Q: The target is a nucleotidyltransferase domain from Actinomyces: MTTSATAPSEPVLGPLGLRLRSHRDEVRAYLTGFHMSNVRVFGSTSRGSDRETSDIDLLVQADRAPSLFTLARAERGLQTLLGAPVDIVPDDAIRPDLREQILSEAVPL

The starting nanobody, numbered sequentially, is: QVQLQESGGGLVQAGGSLRLSCAVSGIIFSSTRLYWYRQAPGKQRELVAIINRYGFEAYADSAKGRFTISRDNTKNTVYLQMDNLKPEDTAVYYCNANPGLNSYWGQGTQVTVSS

Backbone model:
């Protein structure tokens, strides 16, 4: 009897999801230096449908709205670390019509 | 074959407004991050505004409250609406698109604000 019907205890990860998981402590530590916490993943990476050419979408809590320079530096540093483009979204800035969808698919890093 | 073409610059009096446009081709526009930079004579190029593919915006302190970045994915165009212009806003304005790990620049458009 095959056991193929059993759902995994964790979501099946694509290539960027696996890379992100292997660097999770580094990503969290890096973002702490920008006062960004509660790091979650959403979009294709959270669903396991990412491809090598995908962007990594991160949802964060920030104590105050980050400056343009802060946001750009954080994204660029993570791009260097992860080898993929990174979009960082503060969780209080999600478009209202997308909030429920994004929050429901977001998973903790 | 990626092309970015800015337009909408010109001479305007202080307190006036301009709308810059940047038409983009050769990339998947809807999935790319878009930026406006500017460079005044004798100064380093500085980032003015960002808009990501989800429509989230961020601005330099000097632009906040006066400038608005927006995108129209049906026209593959990013805009910078500049209101209440000041002489210190005089610069060449560049659009920049970063699809994946690549970075592409337009030729720039001159904005001159007279007092």
């Amino acid at each position: 009897m095959t056991t193929s019907a059993t759902a995994p205890s964790e979501p099946v990860l694509g290539p960027l999801g696996l890379r992100l998981r292997s660097h999770r402590d580094e990503v969290r530590a890096y973002l702490t230096g920008f006062h960004m916490s509660n790091v979650r993943v959403f979009g294709s990476t959270s669903r396991g449908s990412d491809r090598e050419t995908s962007d990594i979408d991160l949802l964060v809590q920030a104590d105050r709205a980050p400056s343009l320079f802060t946001l750009a530096r954080a994204e660029r540093g993570l791009q260097t670390l992860l080898g993929a483009p990174v979009d960082i979204v503060p969780d209080d800035a999600i478009r209202p019509d997308l909030r429920e969808q994004i929050l429901s698919e977001a998973v903790p890093l | 074959q990626v092309q970015l073409q800015e337009s909408g610059g010109g001479l305007v009096q202080a307190g006036g407004s301009l709308r810059l446009s940047c038409a983009v081709s050769g990339i998947i526009f809807s999935s790319t991050r878009l930026y406006w930079y500017r460079q005044a004579p004798g100064k380093q190029r500085e980032l003015v505004a960002i808009i990501n593919r989800y429509g989230f915006e961020a601005y330099a302190d000097s632009a906040k409250g006066r400038f608005t970045i927006s995108r129209d994915n049906t026209k593959n165009t990013v805009y910078l609406q500049m209101d209440n212009l000041k002489p210190e806003d005089t610069a060449v304005y560049y659009c920049n698109a970063n699809p994946g790990l690549n970075s592409y620049w337009g030729q720039g458009t001159q904005v001159t604000v007279s007092s």

A: All structures and binding effects here are computed predictions, not measurements.

Q: The binder's Y54, in CDR2, rests against target F42 and D57 and hydrogen-bonds to D57. Its L101, in CDR3, meets target Q79, A84 and P85. What happens to affinity with Y54→K + L101→P?

A: Predicted affinity falls, and the binder's placement becomes uncertain. An aromatic ring and a leucine go together, so neither loss can be singled out.

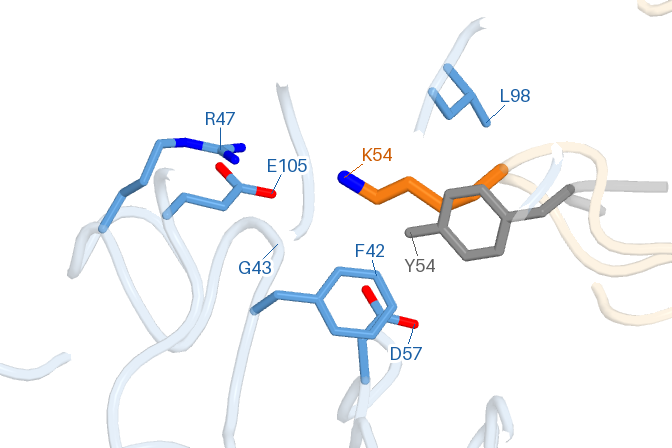
Y54→K near target F42 and D57, with the old side chain gray, the new one orange and target residues blue. Each close-up shows one of several predicted models, with close polar atoms joined by dashes; the text counts only contacts that most of the models share.

Q: Does L101→D, replacing only that leucine, weaken binding?

A: Yes, it is predicted to, leaving no reliable pose. A carboxylate probably suits the nonpolar surface of target A84 and P85 poorly.

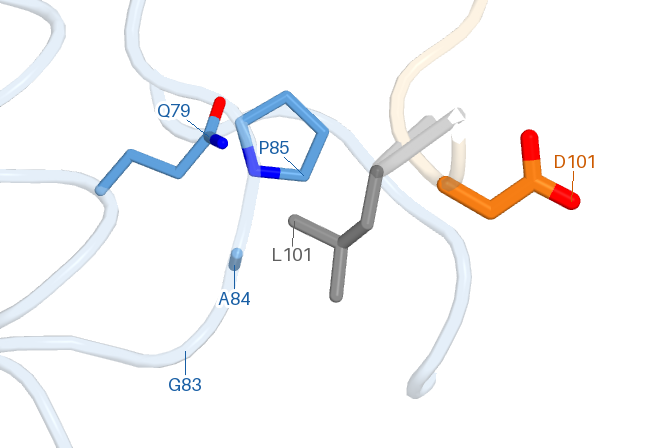
L101→D overlaid on the earlier pose, near target Q79, A84 and P85.

Q: The binder's A58, in CDR2, touches target L68. Does binding rise after A58→M?

A: No, predicted binding stays flat, so the reference is unchanged. Methionine also reaches target P66, S67 and L71, but the added contact brings no evident benefit.

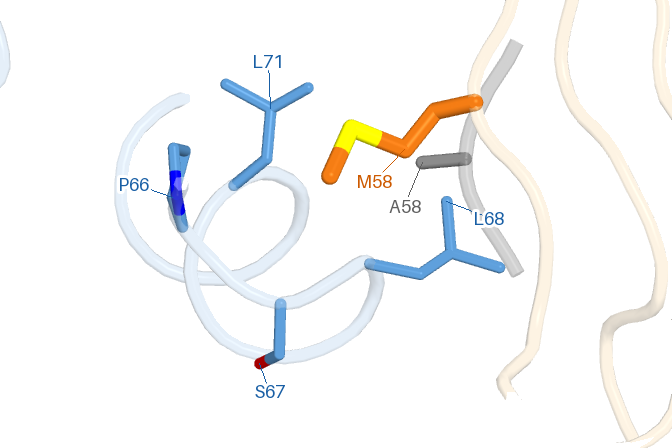
A58→M beside target P66, S67, L68 and L71.

Q: The binder's R33, in CDR1, forms a salt bridge with target D87. Does R33→E improve binding?

A: No, modelled binding is worse, with no dependable placement. Reversing the charge probably turns attraction to that aspartate into repulsion.

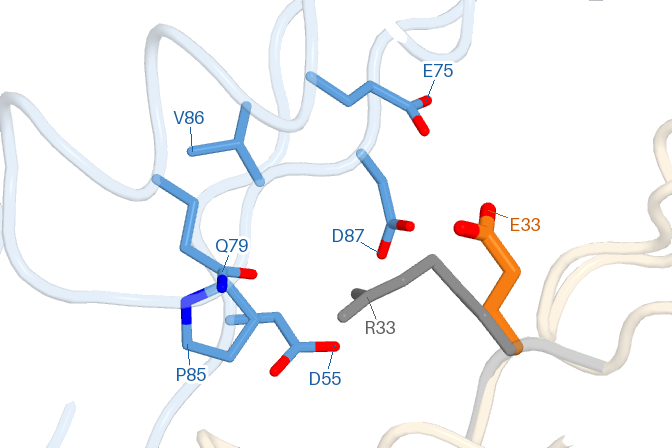
R33→E overlaid on the earlier pose, near target D55 and D87.

Q: With Y54→V, replacing the ring against target F42 and D57, does the binder hold on differently?

A: Yes, it is predicted to lose hold, and its position is unclear. Valine is hydrophobic, but likely too short, and its side chain cannot hydrogen-bond.

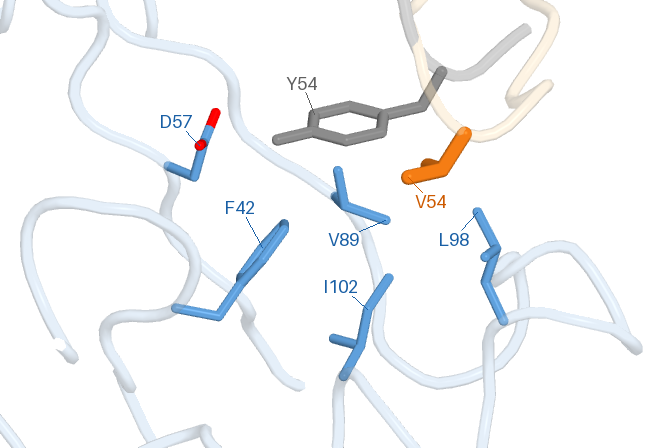
Y54→V near target F42, D57 and V89.

Q: Is R33→A + L101→F beneficial, changing the partners of target D87 and of the patch around P85?

A: No, it is predicted to be detrimental, and no clear complex emerges. Losing the salt bridge could suffice, so phenylalanine's own effect is unknown.

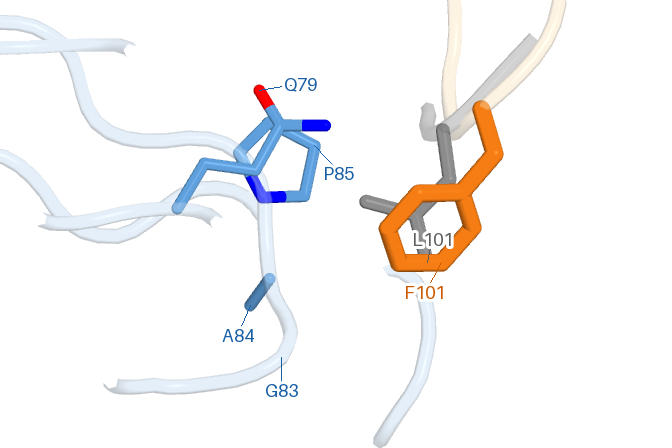
L101→F near target Q79, A84 and P85.

Q: The binder's R53, in CDR2, forms salt bridges with target D55 and D57. What does R53→S do to affinity?

A: Computed affinity falls, and the pose is unresolved. Serine presumably lacks the charge and reach to pair with those aspartates.

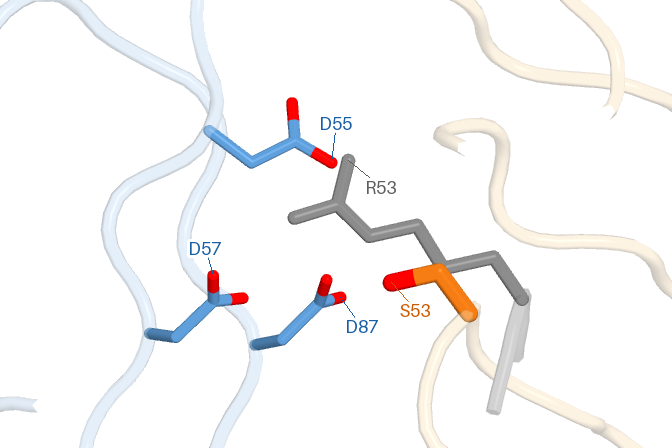
R53→S near target D55, D57 and D87.

Q: Does Y54→E, at the contact with target F42 and D57, weaken binding?

A: Yes, in the prediction, which settles on no firm placement. Glutamate removes the ring and probably brings negative charge too close to target D57.

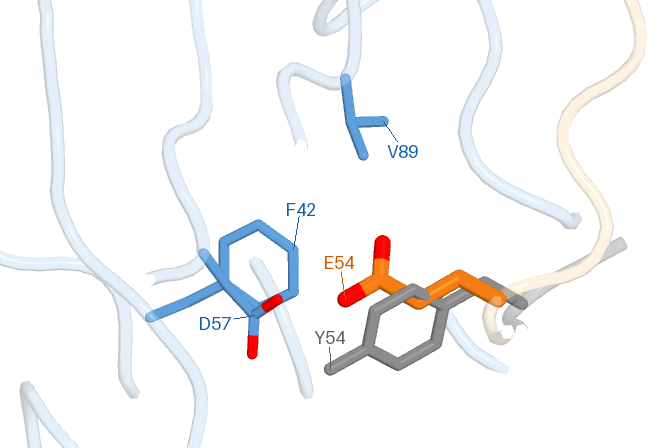
Y54→E overlaid on the earlier pose, near target F42, D57 and V89.

Q: Does binding rise after Y54→W + A58→N, at the positions facing target F42 and D57, and L68?

A: Yes, predicted binding rises, and this variant becomes the reference. W54 keeps tyrosine's contacts, including the hydrogen bond, and extends to target G43 and I102. N58 stays against target L68 and hydrogen-bonds to the backbone of target P66. The broader ring and the new bond may both help, but their contributions are not separated.

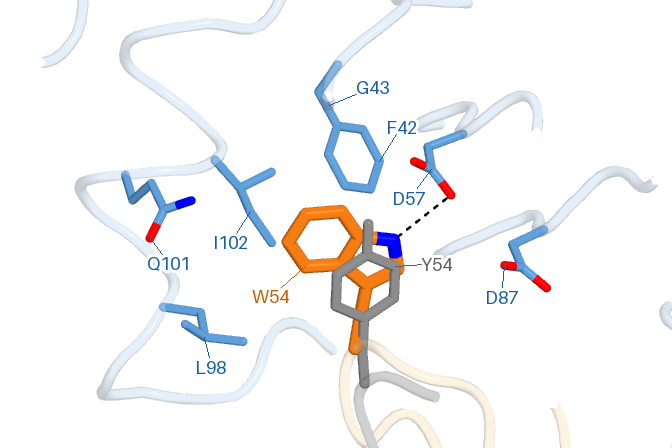
Y54→W near target F42, G43, D57 and I102.

Q: The binder's N52, in CDR2, only grazes target D87 and V89. Does N52→Y improve binding?

A: No, modelled binding is far worse, without a trustworthy pose. There may be no room for a ring here, despite the light original contact.

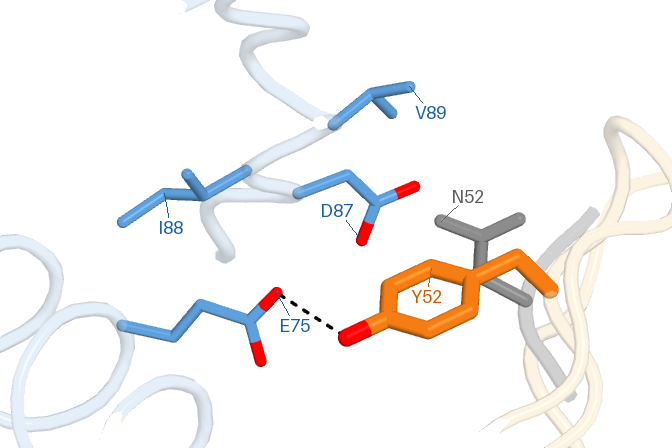
N52→Y near target D87, I88 and V89.

Q: The binder's W54 lies against target F42, G43, D57 and I102, while its Y59, in CDR2, brushes target L68. Does W54→D + Y59→H change its hold?

A: Yes, it is predicted to lose much of its hold, with placement in doubt. Trading the ring for an acid near target D57 is the likelier cause, though H59 is not tested alone.

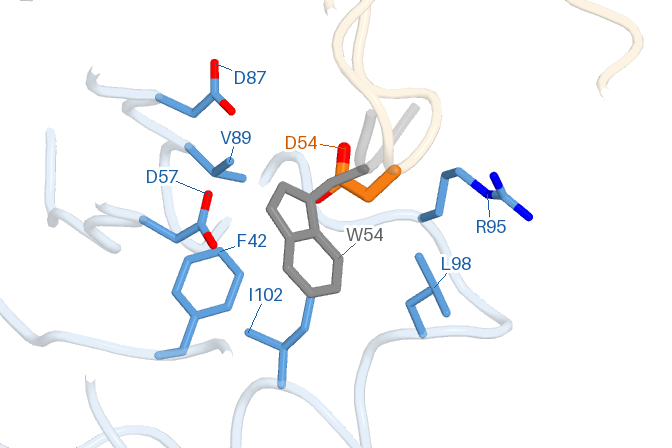
W54→D overlaid on the earlier pose, near target F42, D57 and I102.

Q: The binder's R53 now pairs with target D55, D57 and D87, and its N58 bonds to the target's P66 backbone. Is R53→N + N58→S beneficial?

A: No, it is predicted to be strongly detrimental, with no convincing arrangement. The lost charge fits the R53→S result, but shortening position 58 may contribute.

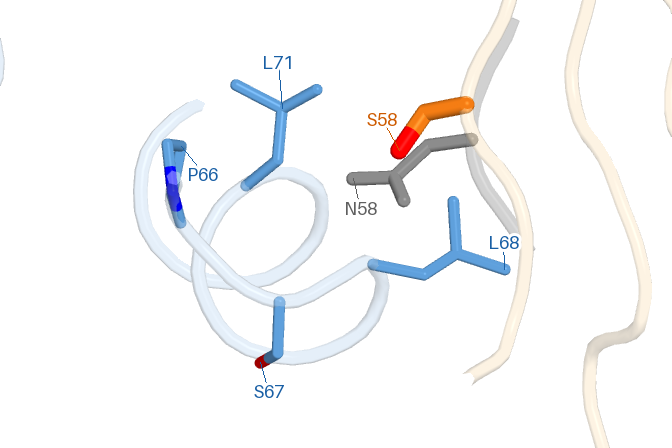
N58→S near target P66, L68 and L71.

Q: What happens to affinity with R53→K, facing those same target aspartates?

A: Predicted affinity rises, making this the reference. Lysine keeps the salt bridges to target D55 and D57 but drops the one to D87. Retaining the charge probably matters, though the contacts don't explain why lysine beats arginine.

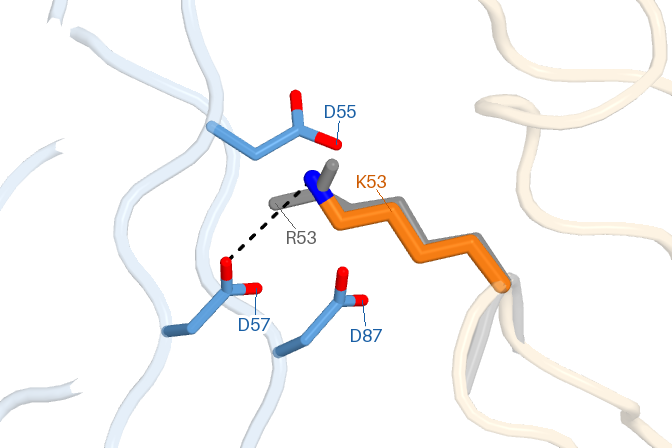
R53→K near target D55, D57 and D87.

Q: The binder's R33 now bridges target D55 and D87. Does R33→Y weaken binding?

A: Yes, sharply in the prediction, and the pose is uncertain. Tyrosine can donate a hydrogen bond, but that apparently cannot replace a positive charge.

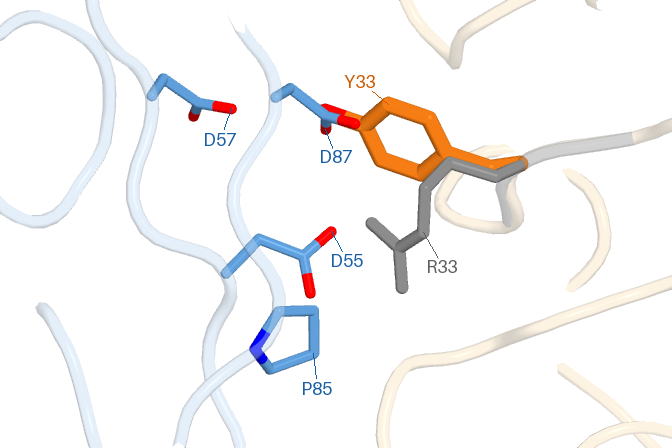
R33→Y overlaid on the earlier pose, near target D55 and D87.

Q: The binder's K53 pairs with target D55 and D57, and its G100, in CDR3, skims target P85. Does binding rise after K53→M + G100→S?

A: No, predicted binding falls steeply, with no secure placement. Methionine offers length without charge, a likely cause, although serine could also disturb the loop.

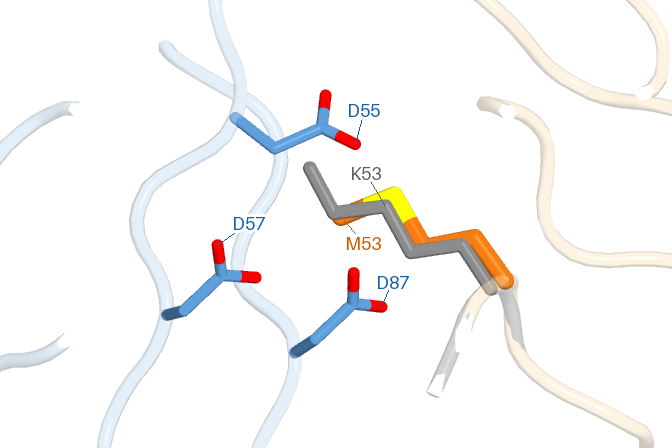
K53→M overlaid on the earlier pose, near target D55, D57 and D87.

Q: Does K53→H, replacing that same lysine, improve binding?

A: No, modelled binding is much worse. Histidine touches target D55 and hydrogen-bonds to D87, but the salt bridges vanish, probably because it is shorter and mostly neutral. Elsewhere, binder R33 loses its bridge to target D55, binder F56 leaves target P90, and binder N58 loses its backbone bond.

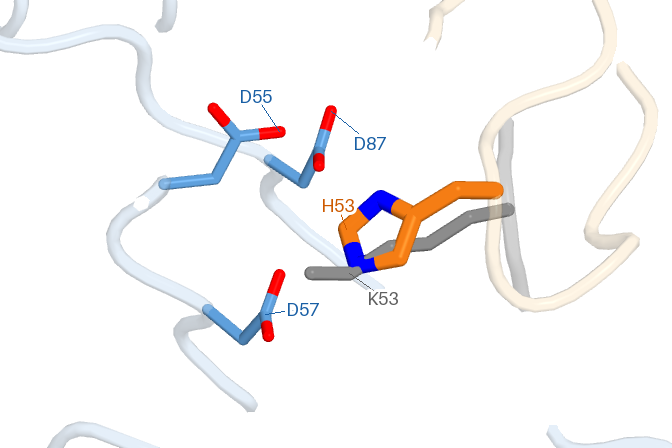
K53→H near target D55, D57 and D87.

Q: With R33→G + L101→V, changing the partners of target D55 and D87 and of Q79, A84 and P85, does the binder hold on differently?

A: Yes, its predicted hold is far weaker and its position unclear. Removing arginine is the likely problem, given the other variants at 33, so valine cannot be judged separately.

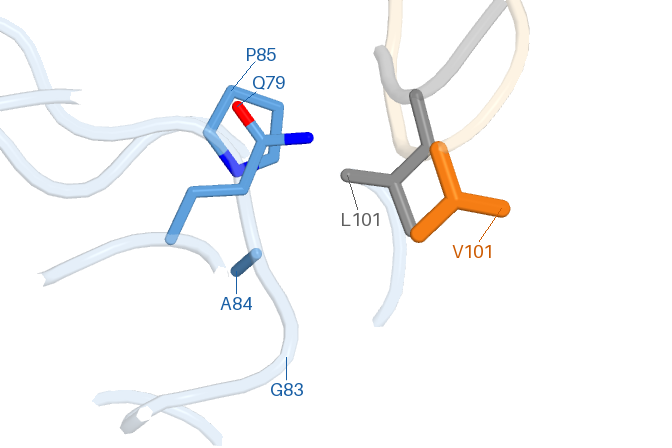
L101→V near target Q79, A84 and P85.

Q: Is W54→L beneficial, at the contact with target F42, G43, D57 and I102?

A: No, it is predicted to be very detrimental, and no reliable complex forms. As with valine, hydrophobicity seems insufficient without a broad ring and a hydrogen-bond donor.

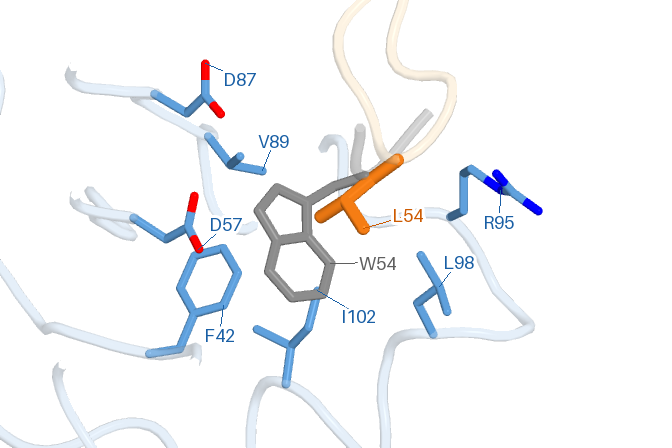
W54→L near target F42, D57 and I102.

Q: The binder's F56, in CDR2, sits against target L71, P90 and A93. What happens to affinity with F56→Y?

A: Predicted affinity rises greatly, and this becomes the reference. Tyrosine keeps the same partners, while binder N58 gains contact with target L71. The loop may seat better, but no hydrogen bond appears for the hydroxyl, and the contacts don't explain so large a gain.

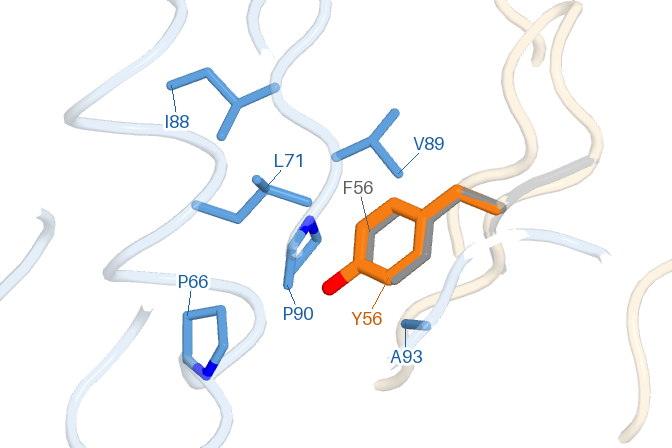
F56→Y near target L71, P90 and A93.

Q: Which design is best overall?

A: The one carrying R53→K + Y54→W + F56→Y + A58→N, which has a confidently modelled interface and is predicted to bind far better than the start: QVQLQESGGGLVQAGGSLRLSCAVSGIIFSSTRLYWYRQAPGKQRELVAIINKWGYENYADSAKGRFTISRDNTKNTVYLQMDNLKPEDTAVYYCNANPGLNSYWGQGTQVTVSS

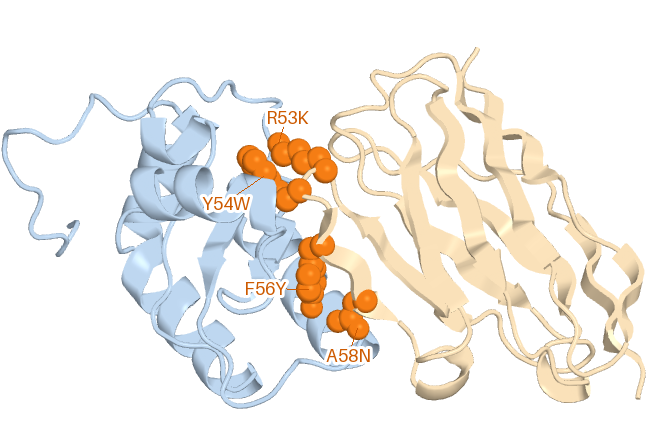
The final complex, with the target pale blue, the binder pale orange and side chains that differ from the start as orange spheres.

Q: What does this target want from a binder?

A: The predictions favor positive charge facing target D55, D57 and D87, supplied by arginine at binder position 33 and lysine at 53. At 54 they favor an aromatic hydrogen-bond donor against target F42 and D57, and at 56 a tyrosine against target L71, P90 and A93.

The best design pairs tryptophan at 54 with asparagine at 58, which bonds to the target's P66 backbone. Binder L101 covers target A84 and P85, and the framework's L47 and CDR2's I50 cover target L68, though those last two are never varied.

The predictions disfavor neutral or acidic residues at binder 33, neutral ones at 53, nonaromatic ones at 54, a bulky ring at 52 and an acid at 101.